Interviewer: The surface this antibody Fv covers comprises two helical stretches and their adjoining loops on a J domain-containing protein from Myxococcota.

The target: MSYREARELARLRHELRQRLLSSHGDGAQAVLARFRQAAEVHSSTSPELRGEYERWKLRFELLMNAPRPN

The starting antibody: VH: EVQLQQSGAEIVRSGASVKLSCAASGFTLTLYKIHWVKQRPEQGLEWIGWISPFFDEAAYAPKFQGKATMTADTSSNTAYLQLSRLTSEDTAVYFCNGRLMGSQNGPYDYWGQGTTLTVSS VL: DVLMTQTPLSLPVSLGDQASISCRSSQSLVDSDGNNLLEWYLQKPGQSPKLLIYKASNRASGVPDRFSGSGSGTDFTLKISRVEAEDLGVYYCFQTYPPPDTFGGGTKLEIK

This is the structural model for those sequences.
């Protein structure tokens, strides 16, 4: 993985965190999709990224299924 | 039923500390950003800060750094606000507010009923 | 820190009047996606605050359509087209971008 690619992953991690902390999580799904693509591209050299993607996806899904007002 | 239930009114001496609670029912507190808001008698709302148990992060208004400490206990599904070195300026109603993180279709927003704190000399 | 200035401080009205409340911020409230992160709350006497408007112009669930929010950047307005008795109380604007979060000073809507 190049330095530029590693910086982009760090940027995606930061962006995911900020969007999930927001009470309007606009764009989190798109950032998550970009992270998935990166995990797929680097699957042979950085296999741990798939596990990280699954953890971000789980976080996103937990928030989507949380209780809502009656 | 989704609720935030705050602890009862407190009367505390100047110079002491107090710990106020905000218990969630009907949802998992860890998925929410919990805000604390102060309202002095006949005054407006002041934002104290928020805590996110999910990310283990908190943010405080500068005025409340060193005065307020926010914590959360996920096992009891309860958020706490501790106020130290109390003065008459701390006499107020304190509200907690829960906002679901990462909402795609608008905010999901719940308020506790408020806790009245009176600081006596 | 972002300073939020509300005008007027007190707004006396008759029932059925239109009401207009201003909120101005010392910095732009526009996030990286172009959203204005400005909210409006109503606090009725003896109650907790209630969210009315988020992202400057979106009504929260259950909020009547006589409430409308507008504005962008640093200049925001809440309008009530026909004031009802249940609308009386103190209105606050609140911003969540840029950090730290801040409230406006409030506007009391009261009967003439």
């Amino acid at each position: 993985m190049s330095y530029r690619e590693a910086r982009e992953l760090a940027r995606l991690r930061h962006e995911l965190r900020q969007r999930l902390l927001s009470s309007h999580g606009d764009g989190a799904q798109a950032v998550l999709a970009r992270f998935r693509q990166a995990a797929e591209v680097h699957s042979s050299t950085s296999p741990e990224l798939r596990g990280e993607y699954e953890r971000w996806k789980l976080r996103f899904e937990l928030l989507m299924n949380a209780p809502r007002p009656n | 039923e989704v609720q935030l239930q705050q602890s009862g009114a407190e009367i505390v001496r100047s110079g002491a500390s107090v710990k106020l609670s905000c218990a969630a029912s009907g949802f998992t507190l860890t998925l929410y950003k919990i805000h604390w808001v102060k309202q002095r008698p006949e005054q407006g709302l002041e934002w104290i800060g928020w805590i996110s148990p999910f990310f283990d992060e908190a943010a405080y208004a500068p005025k409340f750094q060193g005065k307020a400490t926010m914590t959360a206990d996920t096992s009891s599904n309860t958020a706490y606000l501790q106020l130290s070195r109390l003065t008459s300026e701390d006499t107020a109603v304190y509200f907690c507010n829960g906002r679901l993180m990462g909402s795609q279709n608008g905010p999901y927003d719940y308020w506790g009923q408020g806790t009245t704190l009176t600081v006596s000399s | 820190d972002v300073l939020m200035t509300q005008t007027p401080l007190s707004l006396p009205v008759s029932l059925g009047d239109q009401a207009s409340i201003s909120c101005r911020s010392s910095q732009s409230l526009v996030d990286s996606d172009g959203n204005n992160l400005l909210e409006w709350y109503l606090q009725k006497p003896g109650q907790s605050p209630k969210l009315l408007i988020y992202k400057a112009s979106n009504r929260a669930s259950g909020v009547p359509d006589r409430f409308s929010g507008s504005g962008s950047g640093t200049d925001f307005t809440l309008k009530i087209s026909r004031v009802e008795a249940e609308d009386l109380g103190v209105y606050y604007c609140f911003q969540t971008y840029p950090p730290p979060d801040t409230f406006g000073g409030g506007t009391k809507l009261e009967i003439k």

Designer: All structures and binding effects here come from prediction, not measurement. Numbering is sequential along each chain. Antibody residues are marked VH or VL; the rest are the target's. Each variant builds on the template, the best design so far.

Interviewer: Is VH G26Y/VL D33R enhancing, neutral or detrimental for affinity?

Designer: Neutral, by prediction. Neither it nor the starting antibody docks convincingly, so contacts offer no explanation.

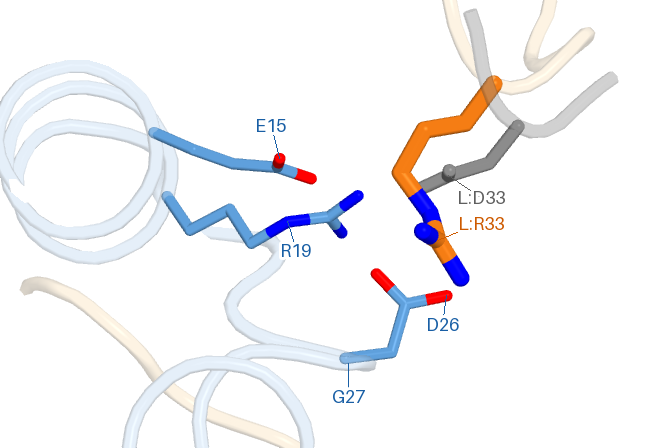
VL D33R near target R19 and D26, with the old side chain gray, the new orange and target residues blue. Dashes in these pictures mark polar contacts in a single prediction; only those that persist from model to model count as bonds in the text.

Interviewer: Is VH S103N/Y108Q a stronger binder?

Designer: No, it is predicted to bind about as well. These CDR-H3 amides leave the binding mode unresolved.

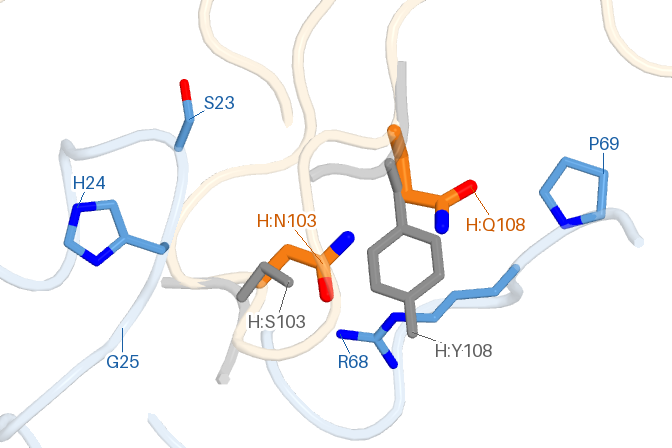
VH S103N/Y108Q with target S23, H24, R68 and P69.

Interviewer: Would VH G26Y/K33I be a stronger or weaker candidate?

Designer: Weaker, the prediction suggests. VH G26Y also appears in a neutral variant, casting suspicion on losing the lysine, but there is no reliable structure to confirm that.

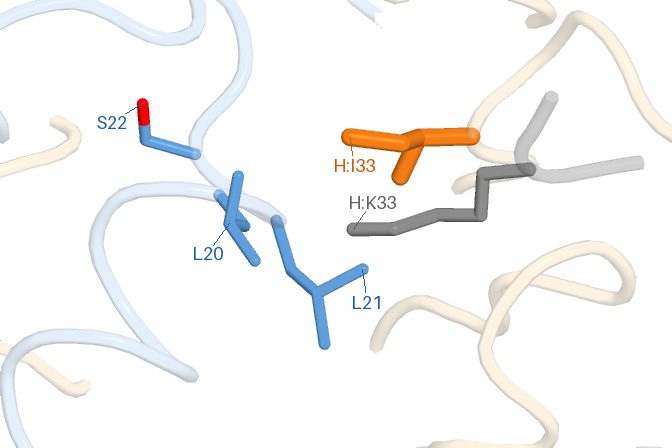
VH K33I with target L20, L21 and S22.

Interviewer: Would ordering VH L100N/G106R give me a better binder?

Designer: No, expect an equivalent one. Its placement remains uncertain, and the starting antibody stays the template.

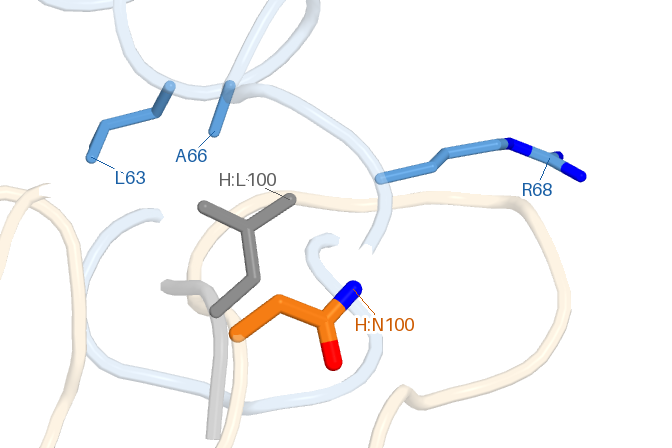
VH L100N with target L63, A66 and R68.

Interviewer: How would you classify VH S103A/G106Q?

Designer: Predicted to be enhancing, and it becomes the template. The antibody now settles into a defined position. Yet VH A103 only grazes the S22–G25 stretch and R68, while VH Q106 has no consistent partner, so contacts don't explain the gain.

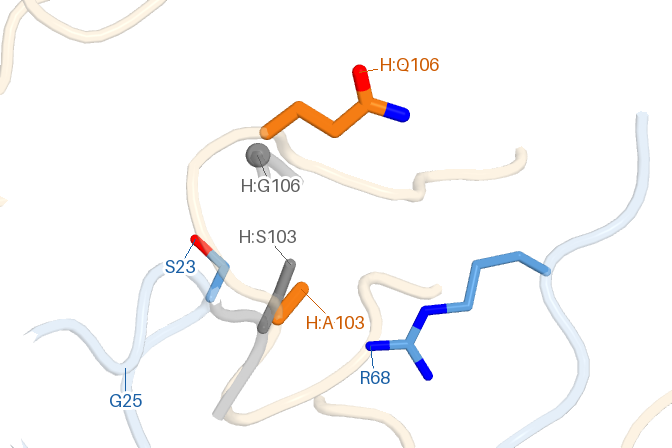
VH S103A/G106Q with target S23, G25 and R68.

Interviewer: Does VH R99L/Y110R/VL K55R bind more strongly?

Designer: No, it is modelled as far weaker, and no longer docks reliably. In the template, VH R99 rests against S23 and VH Y110 against P69, while VL K55 lies on H24 and salt-bridges D26. Disturbing any of these could be responsible.

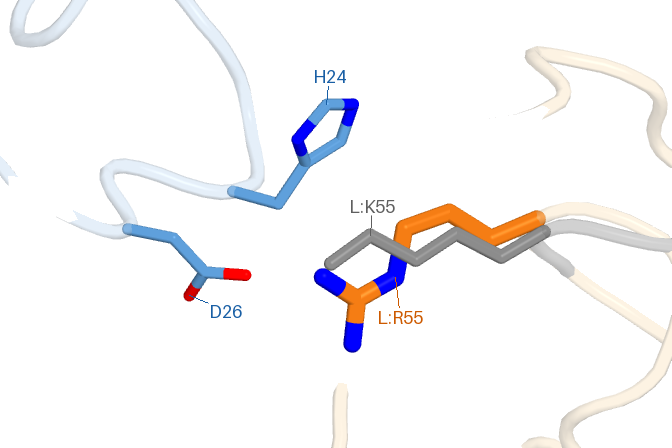
VL K55R, laid onto the template's pose, with target H24 and D26.

Interviewer: Is VH N105D/Y108L a stronger or weaker candidate?

Designer: Neither; it looks equivalent computationally. VH D105 forms a salt bridge with R68 where asparagine has no stable contact, and VH L108 meets R68 as tyrosine does. VH Q104 loses M64, perhaps offsetting the bridge. The template stands.

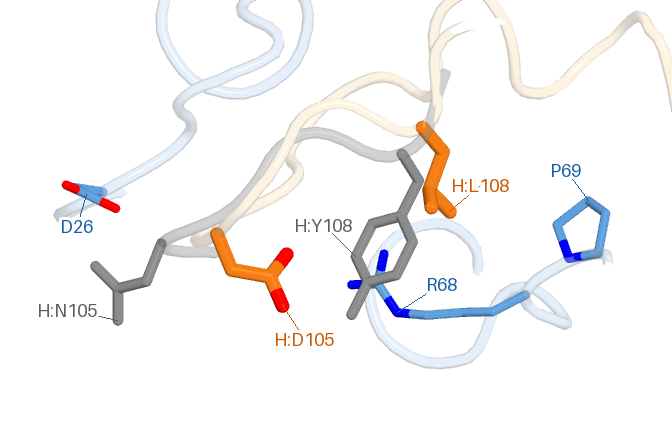
VH N105D/Y108L with target D26, R68 and P69.

Interviewer: Would ordering VH F54M/Q104F improve on the template?

Designer: Yes, a far better binder is predicted, and both mutations carry forward. Where glutamine touches only M64, VH F104 nestles against G25, F60, L63 and M64. VH M54 keeps R59 and L63 but loses L62. Burying an aromatic ring in that hydrophobic patch plausibly helps, though neither mutation is tested alone.

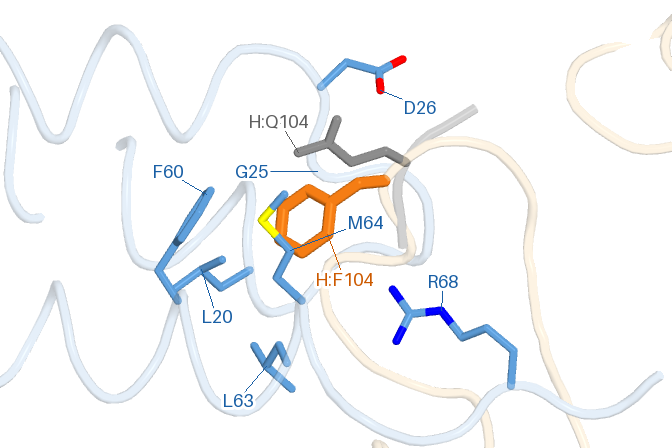
VH Q104F with target G25, F60, L63 and M64.

Interviewer: Is VH Q106G/Y108L/VL P99D enhancing, neutral or detrimental?

Designer: Enhancing, as modelled, making it the new template. Glutamine merely brushes S23, whereas the restored VH G106 hydrogen-bonds to R68 through its backbone. Neighbouring VH N105 gains hydrogen bonds to R68 and the M64 backbone, so glycine's flexibility may suit this loop. VH L108 keeps R68 but loses P69, a few other packing contacts go, and VL D99, like proline, has no regular partner. Individual contributions remain unclear.

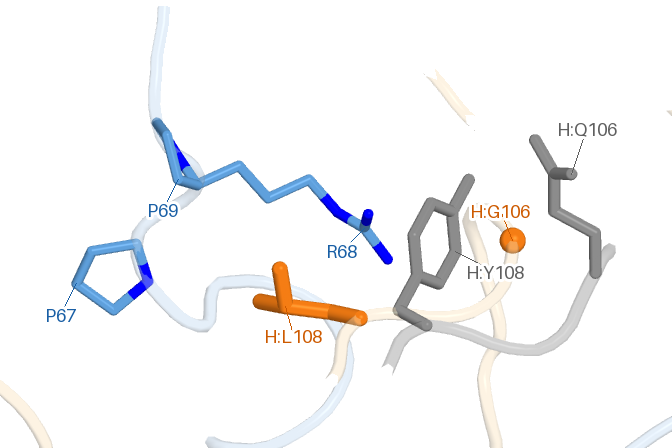
VH Q106G/Y108L with target P67, R68 and P69.

Interviewer: Is VH D56S/N105D/VL D33A a stronger binder?

Designer: No, it is predicted to be much weaker. VH D105 trades the hydrogen bonds to M64 and R68 for an R68 salt bridge, and VL A33 cannot keep aspartate's bridge to R19. VH position 56 makes no lasting contact either way.

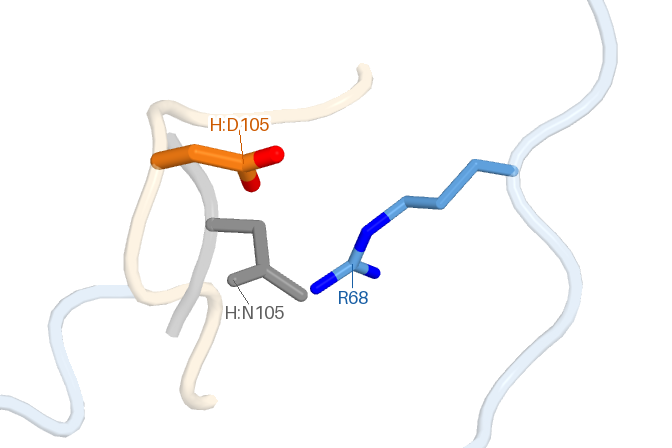
VH N105D beside target R68, with the old binder laid onto the new pose.

Interviewer: Would VH N105D/VL D33A alone be stronger or weaker?

Designer: Far weaker, the modelling suggests, so the drop doesn't require VH D56S. The same hydrogen bonds and R19 bridge disappear. Either mutation could matter: the earlier neutral variant containing VH N105D starts from a template whose asparagine has no target bonds to lose.

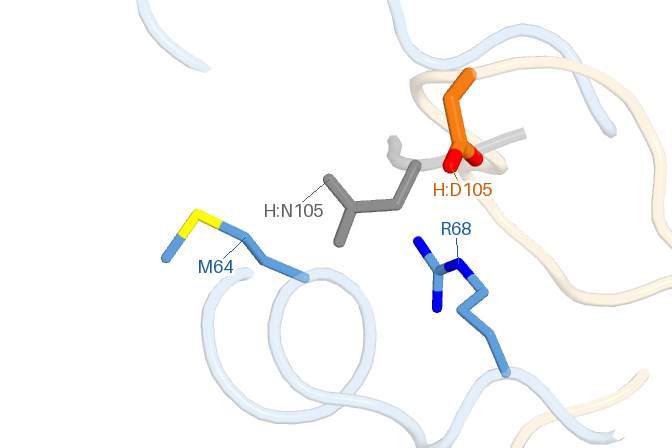
VH N105D with target M64 and R68.

Interviewer: Would ordering VH L31I/F55L/VL D33S get me a better binder?

Designer: No, expect a far worse one. VH I31 keeps L63 but loses L62. The smaller VH L55 gives up R17 and W56 while reaching R59, and VL S33 reduces the R19 salt bridge to a hydrogen bond. VH N105 also loses its bonds, so the blame may be shared.

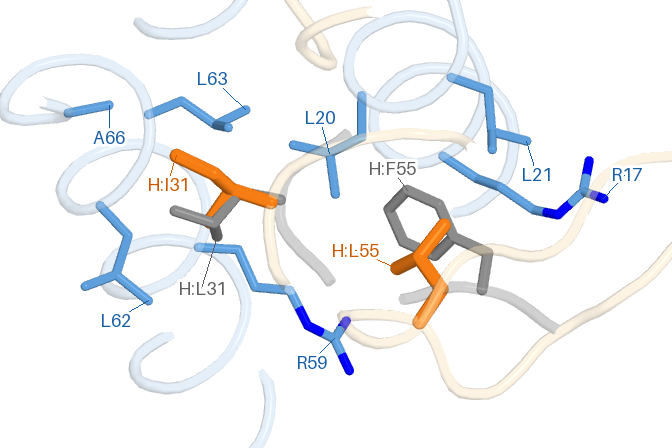
VH L31I/F55L with target R17, L20, L21, L62 and L63.

Interviewer: How does VH L100Y/G102A affect affinity?

Designer: The computed effect is strongly detrimental. VH Y100 adds a hydrogen bond to the L63 backbone but loses A66. VH A102 touches L63 and forfeits glycine's backbone bonds with L20 and G25. Extra bulk may displace the loop, since VH F104 also loses L20 and L63.

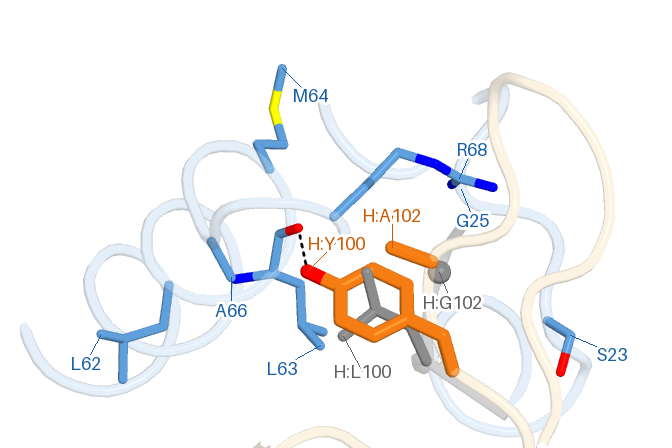
VH L100Y/G102A with target G25, L63 and A66.

Interviewer: Does VH F104Y/G106K bind more strongly?

Designer: No, far more weakly in the prediction. VH Y104 leaves L20 and L63 for D26 and A28. VH K106 loses glycine's bond to R68, and the flanking VH N105 and VH P107 lose theirs. A hydroxyl may suit the greasy patch poorly, and lysine may reshape the loop.

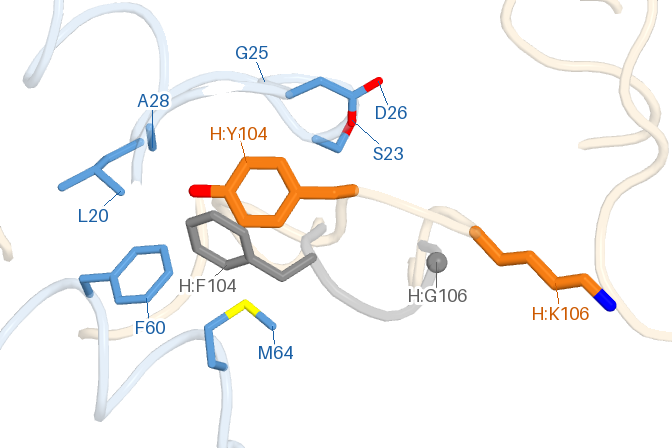
VH F104Y/G106K with target L20, D26, A28, F60 and M64.

Interviewer: Would VH T28K/A58S be a stronger or weaker candidate?

Designer: Neither; it is modelled as equivalent, so the template stays. Neither position engages the target before or after. Elsewhere, VH L108 gains P69, while VL N35 loses D26 and VL L37 loses H24.

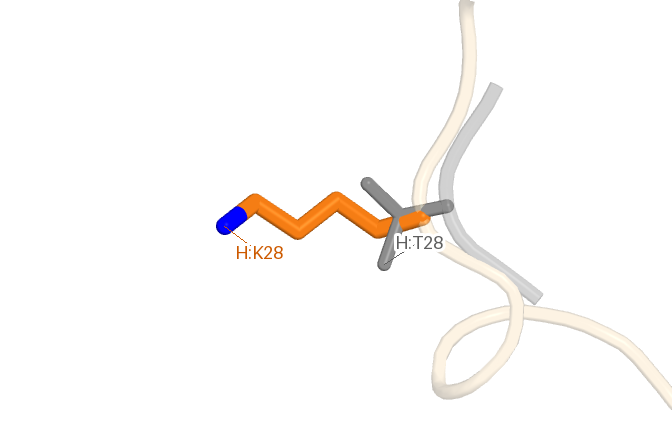
VH T28K, with no target residue close enough to draw.

Interviewer: Which design is best overall?

Designer: The one carrying VH F54M/S103A/Q104F/Y108L/VL P99D. It has a confidently modelled interface and is predicted to bind far better than the starting antibody.

Its sequence: VH: EVQLQQSGAEIVRSGASVKLSCAASGFTLTLYKIHWVKQRPEQGLEWIGWISPMFDEAAYAPKFQGKATMTADTSSNTAYLQLSRLTSEDTAVYFCNGRLMGAFNGPLDYWGQGTTLTVSS VL: DVLMTQTPLSLPVSLGDQASISCRSSQSLVDSDGNNLLEWYLQKPGQSPKLLIYKASNRASGVPDRFSGSGSGTDFTLKISRVEAEDLGVYYCFQTYPDPDTFGGGTKLEIK

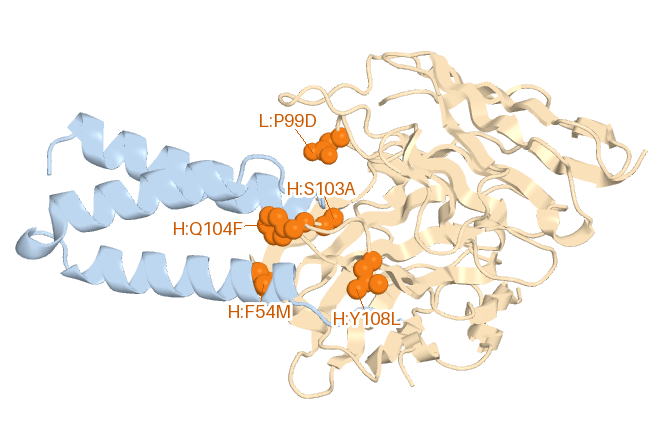
The final complex, target pale blue and binder pale orange, with side chains that differ from the start as orange spheres.

Interviewer: What does this target want from a binder?

Designer: The predictions favor a hydrophobic centre: phenylalanine at VH 104 against L20, F60, L63 and M64, another at VH 55 against R17, L20, L21 and W56, and leucines at VH 31 and VH 100 on L63. They also favor CDR-H3 hydrogen bonding, with VH G102 pairing with the L20 and G25 backbones and VH N105, VH G106 and VH P107 holding R68. Complementary charges surround this: VL D33 with R19, VL K55 with D26, and VH E57 with R17.

Once that interface forms, they disfavor variants that enlarge those glycines, add a hydroxyl at VH 104, shrink VH F55, or replace VH N105 or VL D33. Those mutations all come in combinations, so each individual warning is an inference.